Q: The target is Plasmid-related protein, with this sequence: MRKKDHKMALRYDALQDYCDDPARTGDVQVILYAHYWKGFALAVLDGTTEHPVMDDKGRPYRFRTVEMALAELANISYLSDRIIIDRRMWWP

The starting binder is a nanobody, numbered sequentially along its chain: QLQLVESGGGLVQAGGSLRLSCTASGSTAIMGWFRQGPGKEREFVAVIYTDDGSMYYVDSVKGRFTISRDNAKNTLYLQMNSLKSEDTAVYYCAAAEDAFDLFNYWGKGTRVTVSS

Predicted starting complex, target first:
């Protein structure tokens, strides 16, 4: 069985509206997938459902550094204050 | 289930060249080459990202090795030039189906031996 379901991919410009949905219970969790050469790909976890976040060209939304991710995500309300960094692809 | 089959390994003298091939049975978002030398842990060699074609290399092979992909044949290549004895290893093809996945698929490897 696949570990993630990409059927519910989100565009970055729709992420705020997704997080604002009053029907949701609990915080939206941020996962940054660390890829050594490409930086940090953004996904969000809502309960047990993981949503990859895409740019306006349908590519993974990425940050060059964790500091850039923190600065940019600070503009999105209702994200959890704790961020998961998955480093399994972080290797030269 | 995605299958990866490497070929092209062999014995070559230092300074020589080899080209490795890896054919994938399905679509991939990320493909790469890893190697494991005698008595060493497996190490990264090169990677190519399907979405934008970007390519990255470990420092010890930059300028000598070139990763490339033939999308029509679903085949990954590693052109290895100016080979050194330290390049002696079993070379493995690896792939991720999705840009958010790990390298979950691995070939069985092809042996490269560089002699002086």
């Amino acid at each position: 069985m696949r570990k993630k379901d990409h059927k519910m991919a989100l565009r970055y410009d729709a992420l705020q509206d997704y997080c604002d949905d009053p029907a949701r219970t609990g915080d939206v969790q941020v996962i940054l997938y660390a890829h050594y050469w490409k930086g940090f790909a953004l996904a969000v976890l809502d309960g047990t459902t993981e949503h990859p976040v895409m740019d306006d060209k349908g590519r993974p939304y990425r940050f060059r550094t964790v500091e850039m991710a923190l600065a940019e995500l600070a503009n999105i309300s209702y994200l959890s204050d704790r961020i998961i960094i998955d480093r399994r692809m972080w290797w030269p | 289930q995605l299958q990866l089959v490497e070929s092209g390994g062999g014995l070559v003298q230092a300074g020589g060249s080899l080209r490795l091939s890896c054919t994938a049975s399905g679509s991939t978002a990320i493909m790469g080459w890893f190697r494991q030398g005698p008595g060493k842990e497996r190490e990264f060699v090169a990677v190519i990202y399907t979405d934008d074609g970007s390519m990255y290399y470990v420092d010890s092979v930059k300028g000598r090795f070139t990763i490339s992909r033939d999308n029509a044949k679903n085949t990954l290549y590693l052109q290895m030039n100016s080979l050194k004895s330290e390049d002696t290893a079993v070379y493995y093809c690896a792939a991720a189906e999705d840009a958010f996945d790990l390298f979950n698929y691995w070939g069985k490897g092809t042996r490269v031996t560089v002699s002086s």

A: All structures and binding effects here are inferred by computation rather than observed in experiments.

Q: What happens when the nanobody takes Tyr49Arg and Phe103Ile together?

A: The variant ranks lower than the start, which remains the parent sequence, meaning the best design so far. In the parent, Tyr49 in the binder's CDR2 loop rests against target Lys38, while Phe103 in CDR3 lies against target Met89 and Trp91. The variant cannot be placed reliably on the target. Losing either aromatic ring could be responsible.

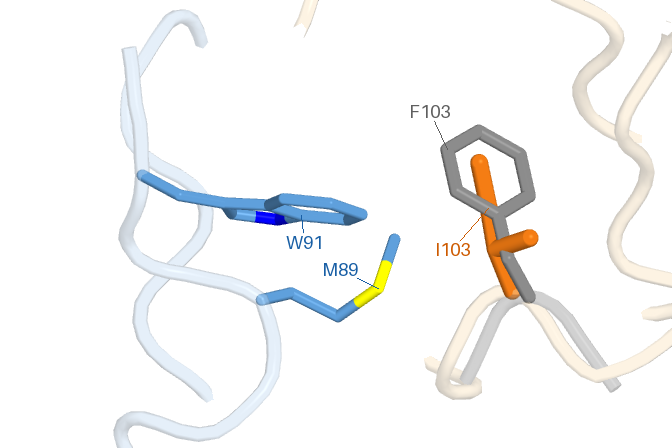
Phe103Ile is overlaid on the parent's pose near target Met89 and Trp91, with the old side chain gray, the new one orange and target residues blue. In every panel, a dashed line is a polar contact in that particular model; only those that persist from model to model count as bonds in the text.

Q: How about Ile30Gly with Phe103Lys?

A: This pair is predicted to diminish binding. Binder Ile30, in CDR1, only grazes target His35 and Met89 in the parent, and the variant has no dependable pose. Lysine may be a poor substitute for a ring beside the nonpolar Met89 and Trp91 of the target, though glycine could also loosen CDR1.

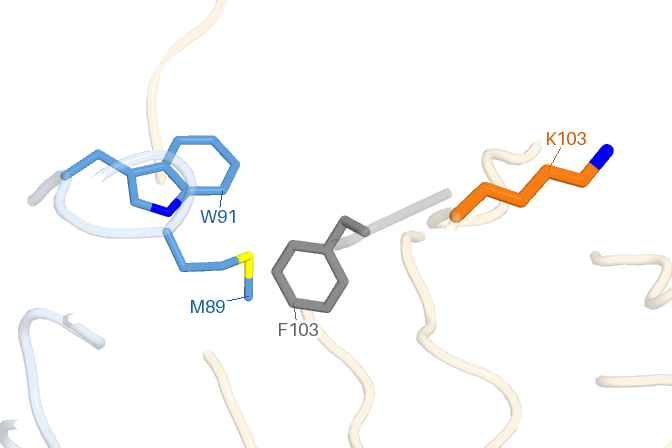
Phe103Lys is overlaid on the parent's pose beside target Met89 and Trp91.

Q: And Tyr49Ile with Asp51Gly?

A: That variant is inferior by the score. Both changes fall in CDR2, removing the tyrosine that meets target Lys38 and an aspartate that lightly touches target Lys38, Arg59 and Pro60. The new binding geometry is uncertain. A ring and a negative charge both seem suited to this basic patch, but their contributions cannot be separated here.

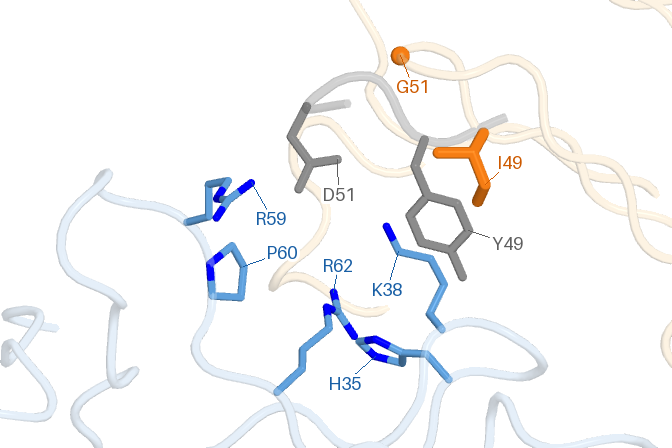
Tyr49Ile and Asp51Gly appear with target His35, Lys38, Arg59, Pro60 and Arg62.

Q: What do Tyr49Gly and Tyr56Asp do?

A: They are computed to be strongly unfavorable. Binder Tyr56, at the far end of CDR2, lies against target Trp37 and shares target Lys38 with binder Tyr49. Aromatic rings can cradle the long hydrocarbon stem of a lysine, and removing both plausibly takes that support away. No trustworthy complex emerges for the variant.

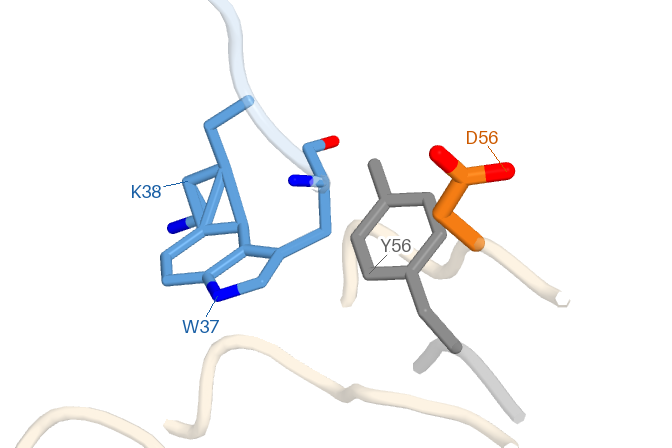
Tyr56Asp is shown with target Trp37 and Lys38.

Q: How does Glu97Thr fare?

A: It ranks about level with the parent sequence and is not kept. Neither glutamate nor threonine at this CDR3 position holds a consistent contact with the target, which may be why the exchange matters so little.

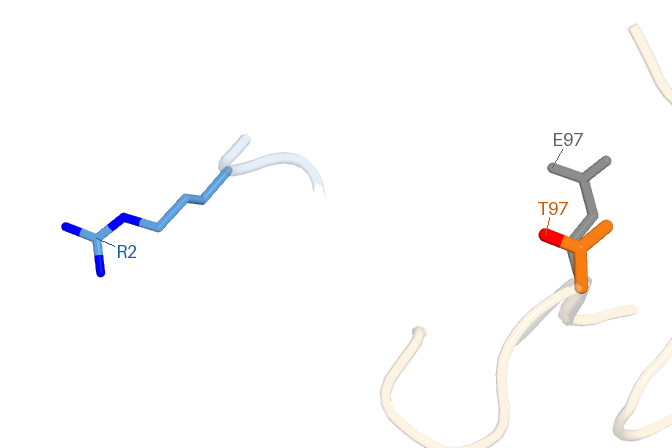
Glu97Thr is drawn with target Arg2.

Q: What about Asp52Arg?

A: The change is predicted to diminish binding. Asp52, in the binder's CDR2, forms a salt bridge with target Lys38. Arginine would replace that attraction with like charges side by side. The variant's placement is unresolved, so repulsion is an inference, but this single change supports a preference for the acid.

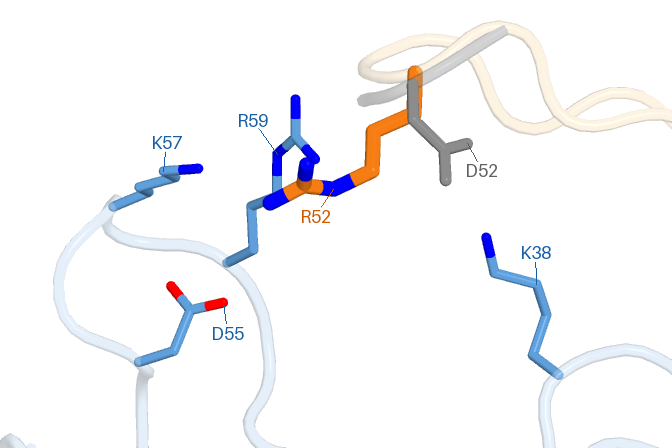
Asp52Arg is overlaid on the parent's pose near target Lys38, Asp55, Lys57 and Arg59.

Q: What comes of Leu102Ser?

A: It ranks far higher and becomes the parent sequence. Leucine at this CDR3 position leans on target Arg88 and Met89. Serine keeps both contacts and adds a hydrogen bond to Arg88. Elsewhere, binder Asp101 gains a salt bridge with target Arg88, binder Ile30 settles against target Met89, and binder Tyr49 hydrogen bonds to target His35. A small polar side chain probably suits the arginine and lets the surrounding loops seat more closely.

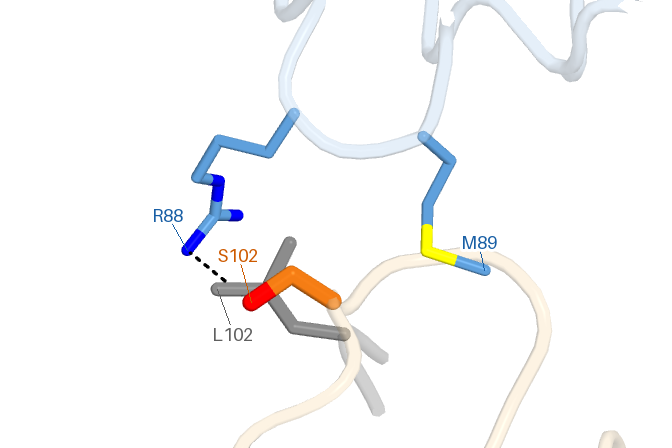
Leu102Ser is shown beside target Arg88 and Met89.

Q: With Ser102 in place, what do Tyr56Phe and Asp98Ser do?

A: Together they are predicted to boost binding, and both are carried forward. Binder Phe56 meets target Trp37 and Lys38 just as tyrosine does, suggesting that the hydroxyl is dispensable. In CDR3, Asp98 only brushes target Lys4, whereas Ser98 hydrogen bonds to target Asp5. A neutral donor should suit that acidic neighbor better than another acid, but neither change can be credited alone.

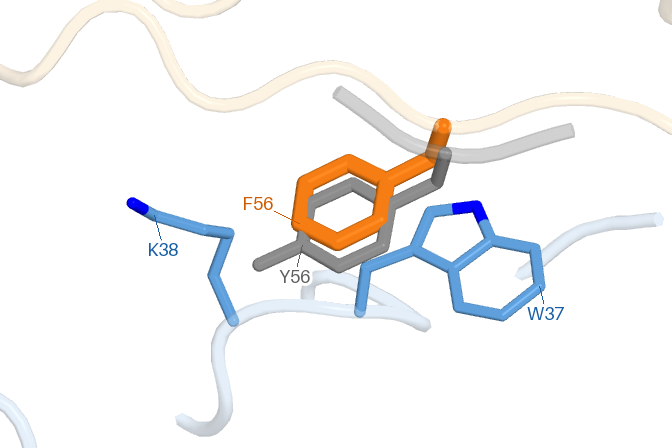
Tyr56Phe appears with target Trp37 and Lys38.

Q: How does Asp101Val compare?

A: It is inferior by the score. In the current parent, binder Asp101 makes only glancing contact with target Lys4, Tyr33, Arg88 and Met89, and valine skims just Tyr33 and Met89. Such faint contacts do not really explain the result, although a nonpolar side chain may be ill suited to these partly charged surroundings.

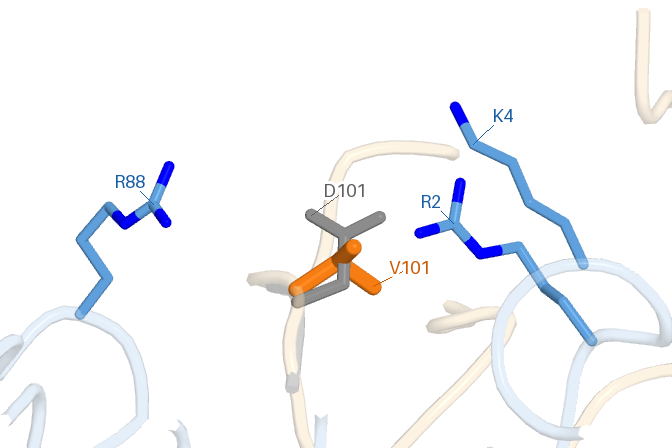
Asp101Val is drawn with target Arg2, Lys4 and Arg88.

Q: What about Glu97Gln with Phe100Lys?

A: The variant ranks far lower. Binder Glu97 hardly reaches target Arg2, but Phe100, in the middle of CDR3, nestles among target Tyr33, Ala41, Leu42, Ala43, Pro52, Met54 and Pro60. Burying a charged lysine in that hydrophobic pocket is likely to be costly. With paired changes and no reliable pose, that remains an interpretation.

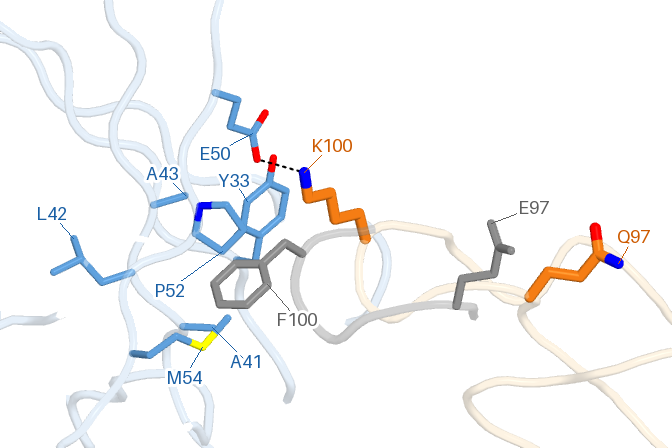
Phe100Lys and Glu97Gln are shown with target residues including Tyr33, Ala41, Ala43, Pro52 and Met54.

Q: And Phe100Ser by itself?

A: It is predicted to diminish binding sharply. Serine makes a backbone hydrogen bond with target Tyr33 and still touches target Tyr33 and Pro52, but loses the rest of the pocket. This change isolates binder position 100, and it suggests that a hydrogen bond cannot make up for the buried surface of the ring.

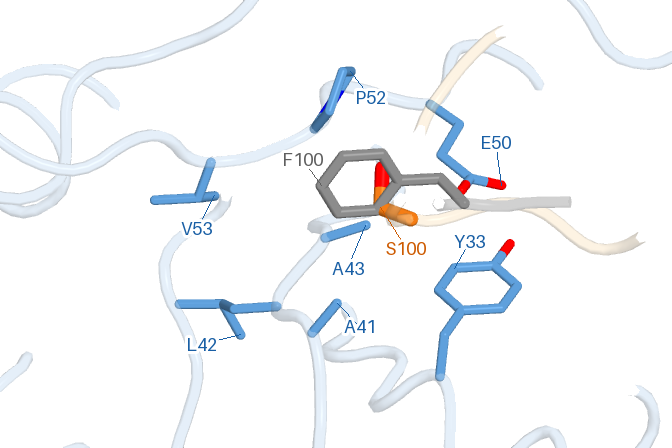
Phe100Ser appears with target Tyr33, Ala41, Leu42, Ala43, Glu50, Pro52 and Val53.

Q: What is the result of Phe100Trp with Ser102Asp?

A: The combination is computed to be highly unfavorable. It replaces both the phenylalanine in the pocket and the serine that hydrogen bonds to target Arg88, and it yields no convincing arrangement on the target. Tryptophan may be too bulky, or aspartate may fit poorly despite a charge that complements arginine.

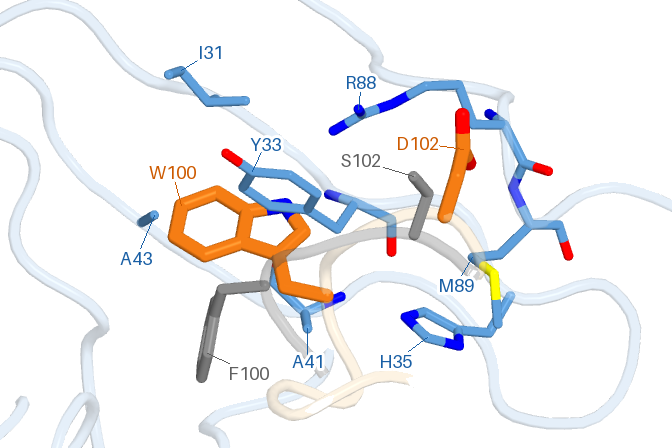
Phe100Trp and Ser102Asp are overlaid on the parent's pose near target residues including Tyr33, His35, Ala41, Arg88 and Met89.

Q: How do Ala99Asp and Asp101Ser fare?

A: This variant is superior by the score, so both changes join the parent sequence. Binder Asp99 retains alanine's backbone hydrogen bond to target His35 and its contact with target Pro60, while adding a salt bridge to target Arg62. Binder Ser101, like the aspartate before it, stays on the fringe of target Tyr33, Arg88 and Met89. Binder Asp51 also gains salt bridges with target Lys38 and Arg62. Shifting the negative charge along CDR3 plausibly gives it a better partner, though the gain belongs to the pair.

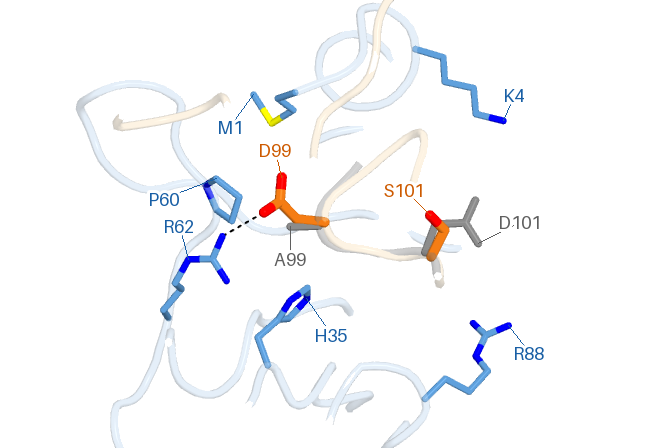
Ala99Asp and Asp101Ser are drawn with target Met1, Lys4, His35, Pro60, Arg62 and Arg88.

Q: What does Thr50Leu do?

A: It is computed to be roughly neutral, and the parent keeps threonine. Although binder position 50 lies between CDR2 residues that engage the target, neither side chain makes a lasting contact there, consistent with the flat result.

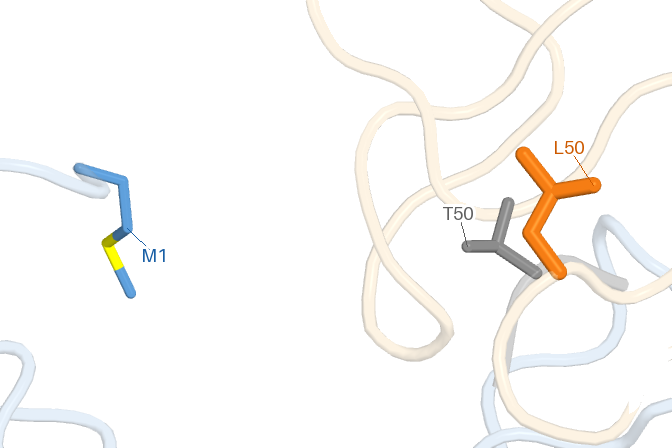
Thr50Leu is shown with target Met1.

Q: And Ser102Pro with Phe103Lys?

A: That variant ranks lower. Proline lacks serine's hydroxyl, losing the hydrogen bond to target Arg88 and only just reaching that residue. Binder Lys103 gives up the ring's contacts with target Met89 and Trp91 and finds no stable partner. Binder Ile30 and Ala94 now meet target Trp91, and binder Ala96 meets target Met89, but these additions apparently fail to compensate.

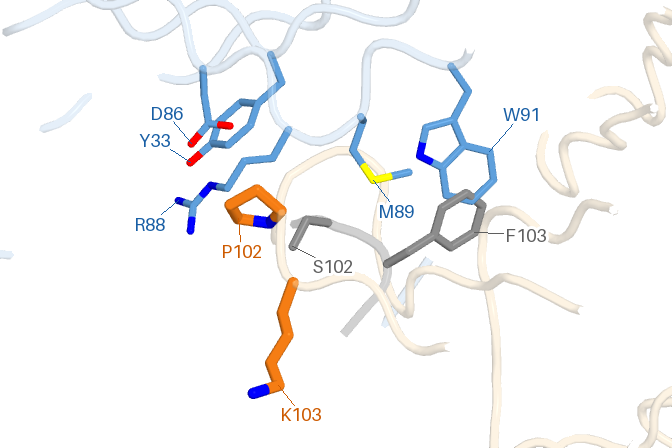
Ser102Pro and Phe103Lys appear with target Tyr33, Asp86, Arg88, Met89 and Trp91.

Q: What happens with Asp52Gly and Phe100Leu?

A: The pair is far inferior by the score. Glycine removes the salt bridge to target Lys38. Leucine still meets target Tyr33, Ala43 and Pro52 and picks up Glu50, but loses the target's Ala41, Met54 and Pro60. It seems to fill the pocket less completely than a flat ring, although the missing salt bridge may share the blame.

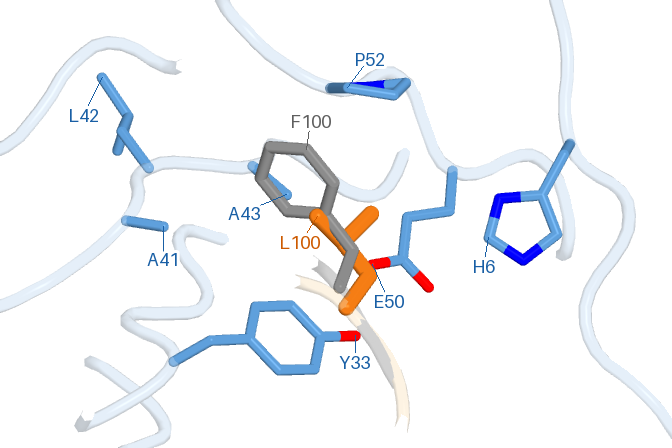
Phe100Leu is drawn with target residues including Tyr33, Ala41, Ala43, Glu50 and Pro52.

Q: How about Tyr49Glu with Phe100Ile?

A: These changes are predicted to diminish binding greatly. In the parent, binder Tyr49 hydrogen bonds to target His35 and lies against both it and target Lys38, while binder Phe100 occupies the pocket. The variant has no well-defined pose. Glutamate probably cannot reproduce the tyrosine's packing, and branched isoleucine may have an unsuitable shape for the pocket.

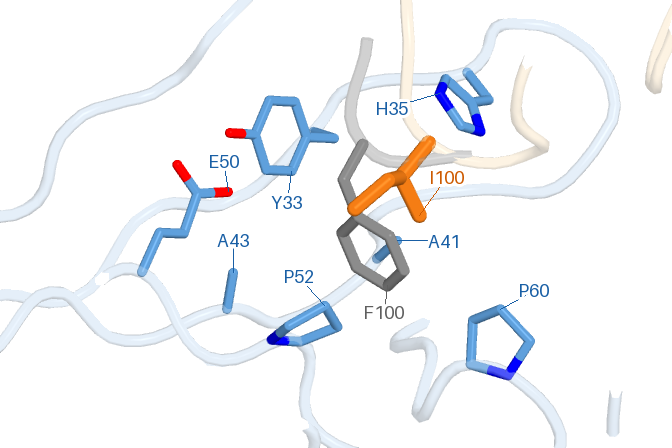
Phe100Ile is shown with target Tyr33, His35, Ala41, Ala43, Glu50, Pro52 and Pro60.

Q: Which design is best overall?

A: It is the one carrying Tyr56Phe, Asp98Ser, Ala99Asp, Asp101Ser and Leu102Ser, with this sequence: QLQLVESGGGLVQAGGSLRLSCTASGSTAIMGWFRQGPGKEREFVAVIYTDDGSMFYVDSVKGRFTISRDNAKNTLYLQMNSLKSEDTAVYYCAAAESDFSSFNYWGKGTRVTVSS

It ranks far higher than the start, and its interface is predicted with confidence. In this complex, binder Ser98 lies against target Arg2 instead of bonding to target Asp5, and binder Glu97 forms a salt bridge with the same arginine.

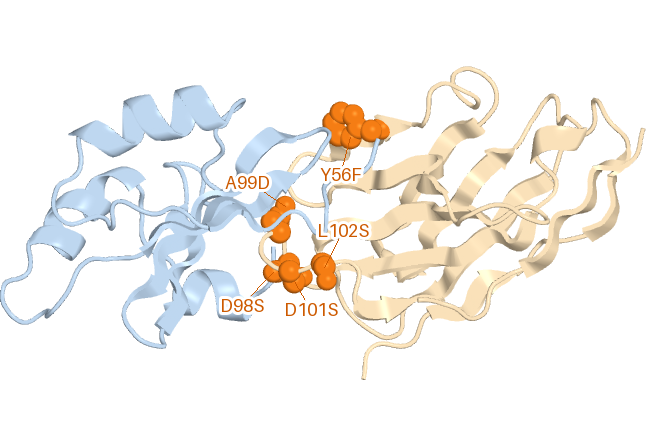
The whole final complex shows the target in pale blue and the binder in pale orange, with side chains that differ from the start as orange spheres.

Q: What does this target want from a binder?

A: The predictions favor phenylalanine at binder position 100, filling the pocket lined by target Tyr33, Ala41, Ala43, Pro52, Met54 and Pro60. Every variant that replaces it ranks far lower, though only serine is assessed alone. They also favor a small hydrogen-bonding serine at binder position 102 beside target Arg88, with binder Phe103 covering target Met89 and Trp91. The binder's framework residues Phe34 and Phe44 also meet that tryptophan but are never varied.

Around target His35, Trp37 and Lys38, the preferred binder has aromatic rings at positions 49 and 56. Its aspartates at 51, 52 and 99 complement the basic patch formed by target Lys38 and Arg62. Serines at binder positions 98 and 101 belong to favorable pairs, while 50 and 97 tolerate the single changes examined.

The predictions argue against arginine at binder position 52, valine at 101 and leucine at 102. With less certainty, because the evidence comes from paired changes, they also disfavor removing the rings at 49, 56 and 103 or pointing a charged side chain into the target's hydrophobic patches.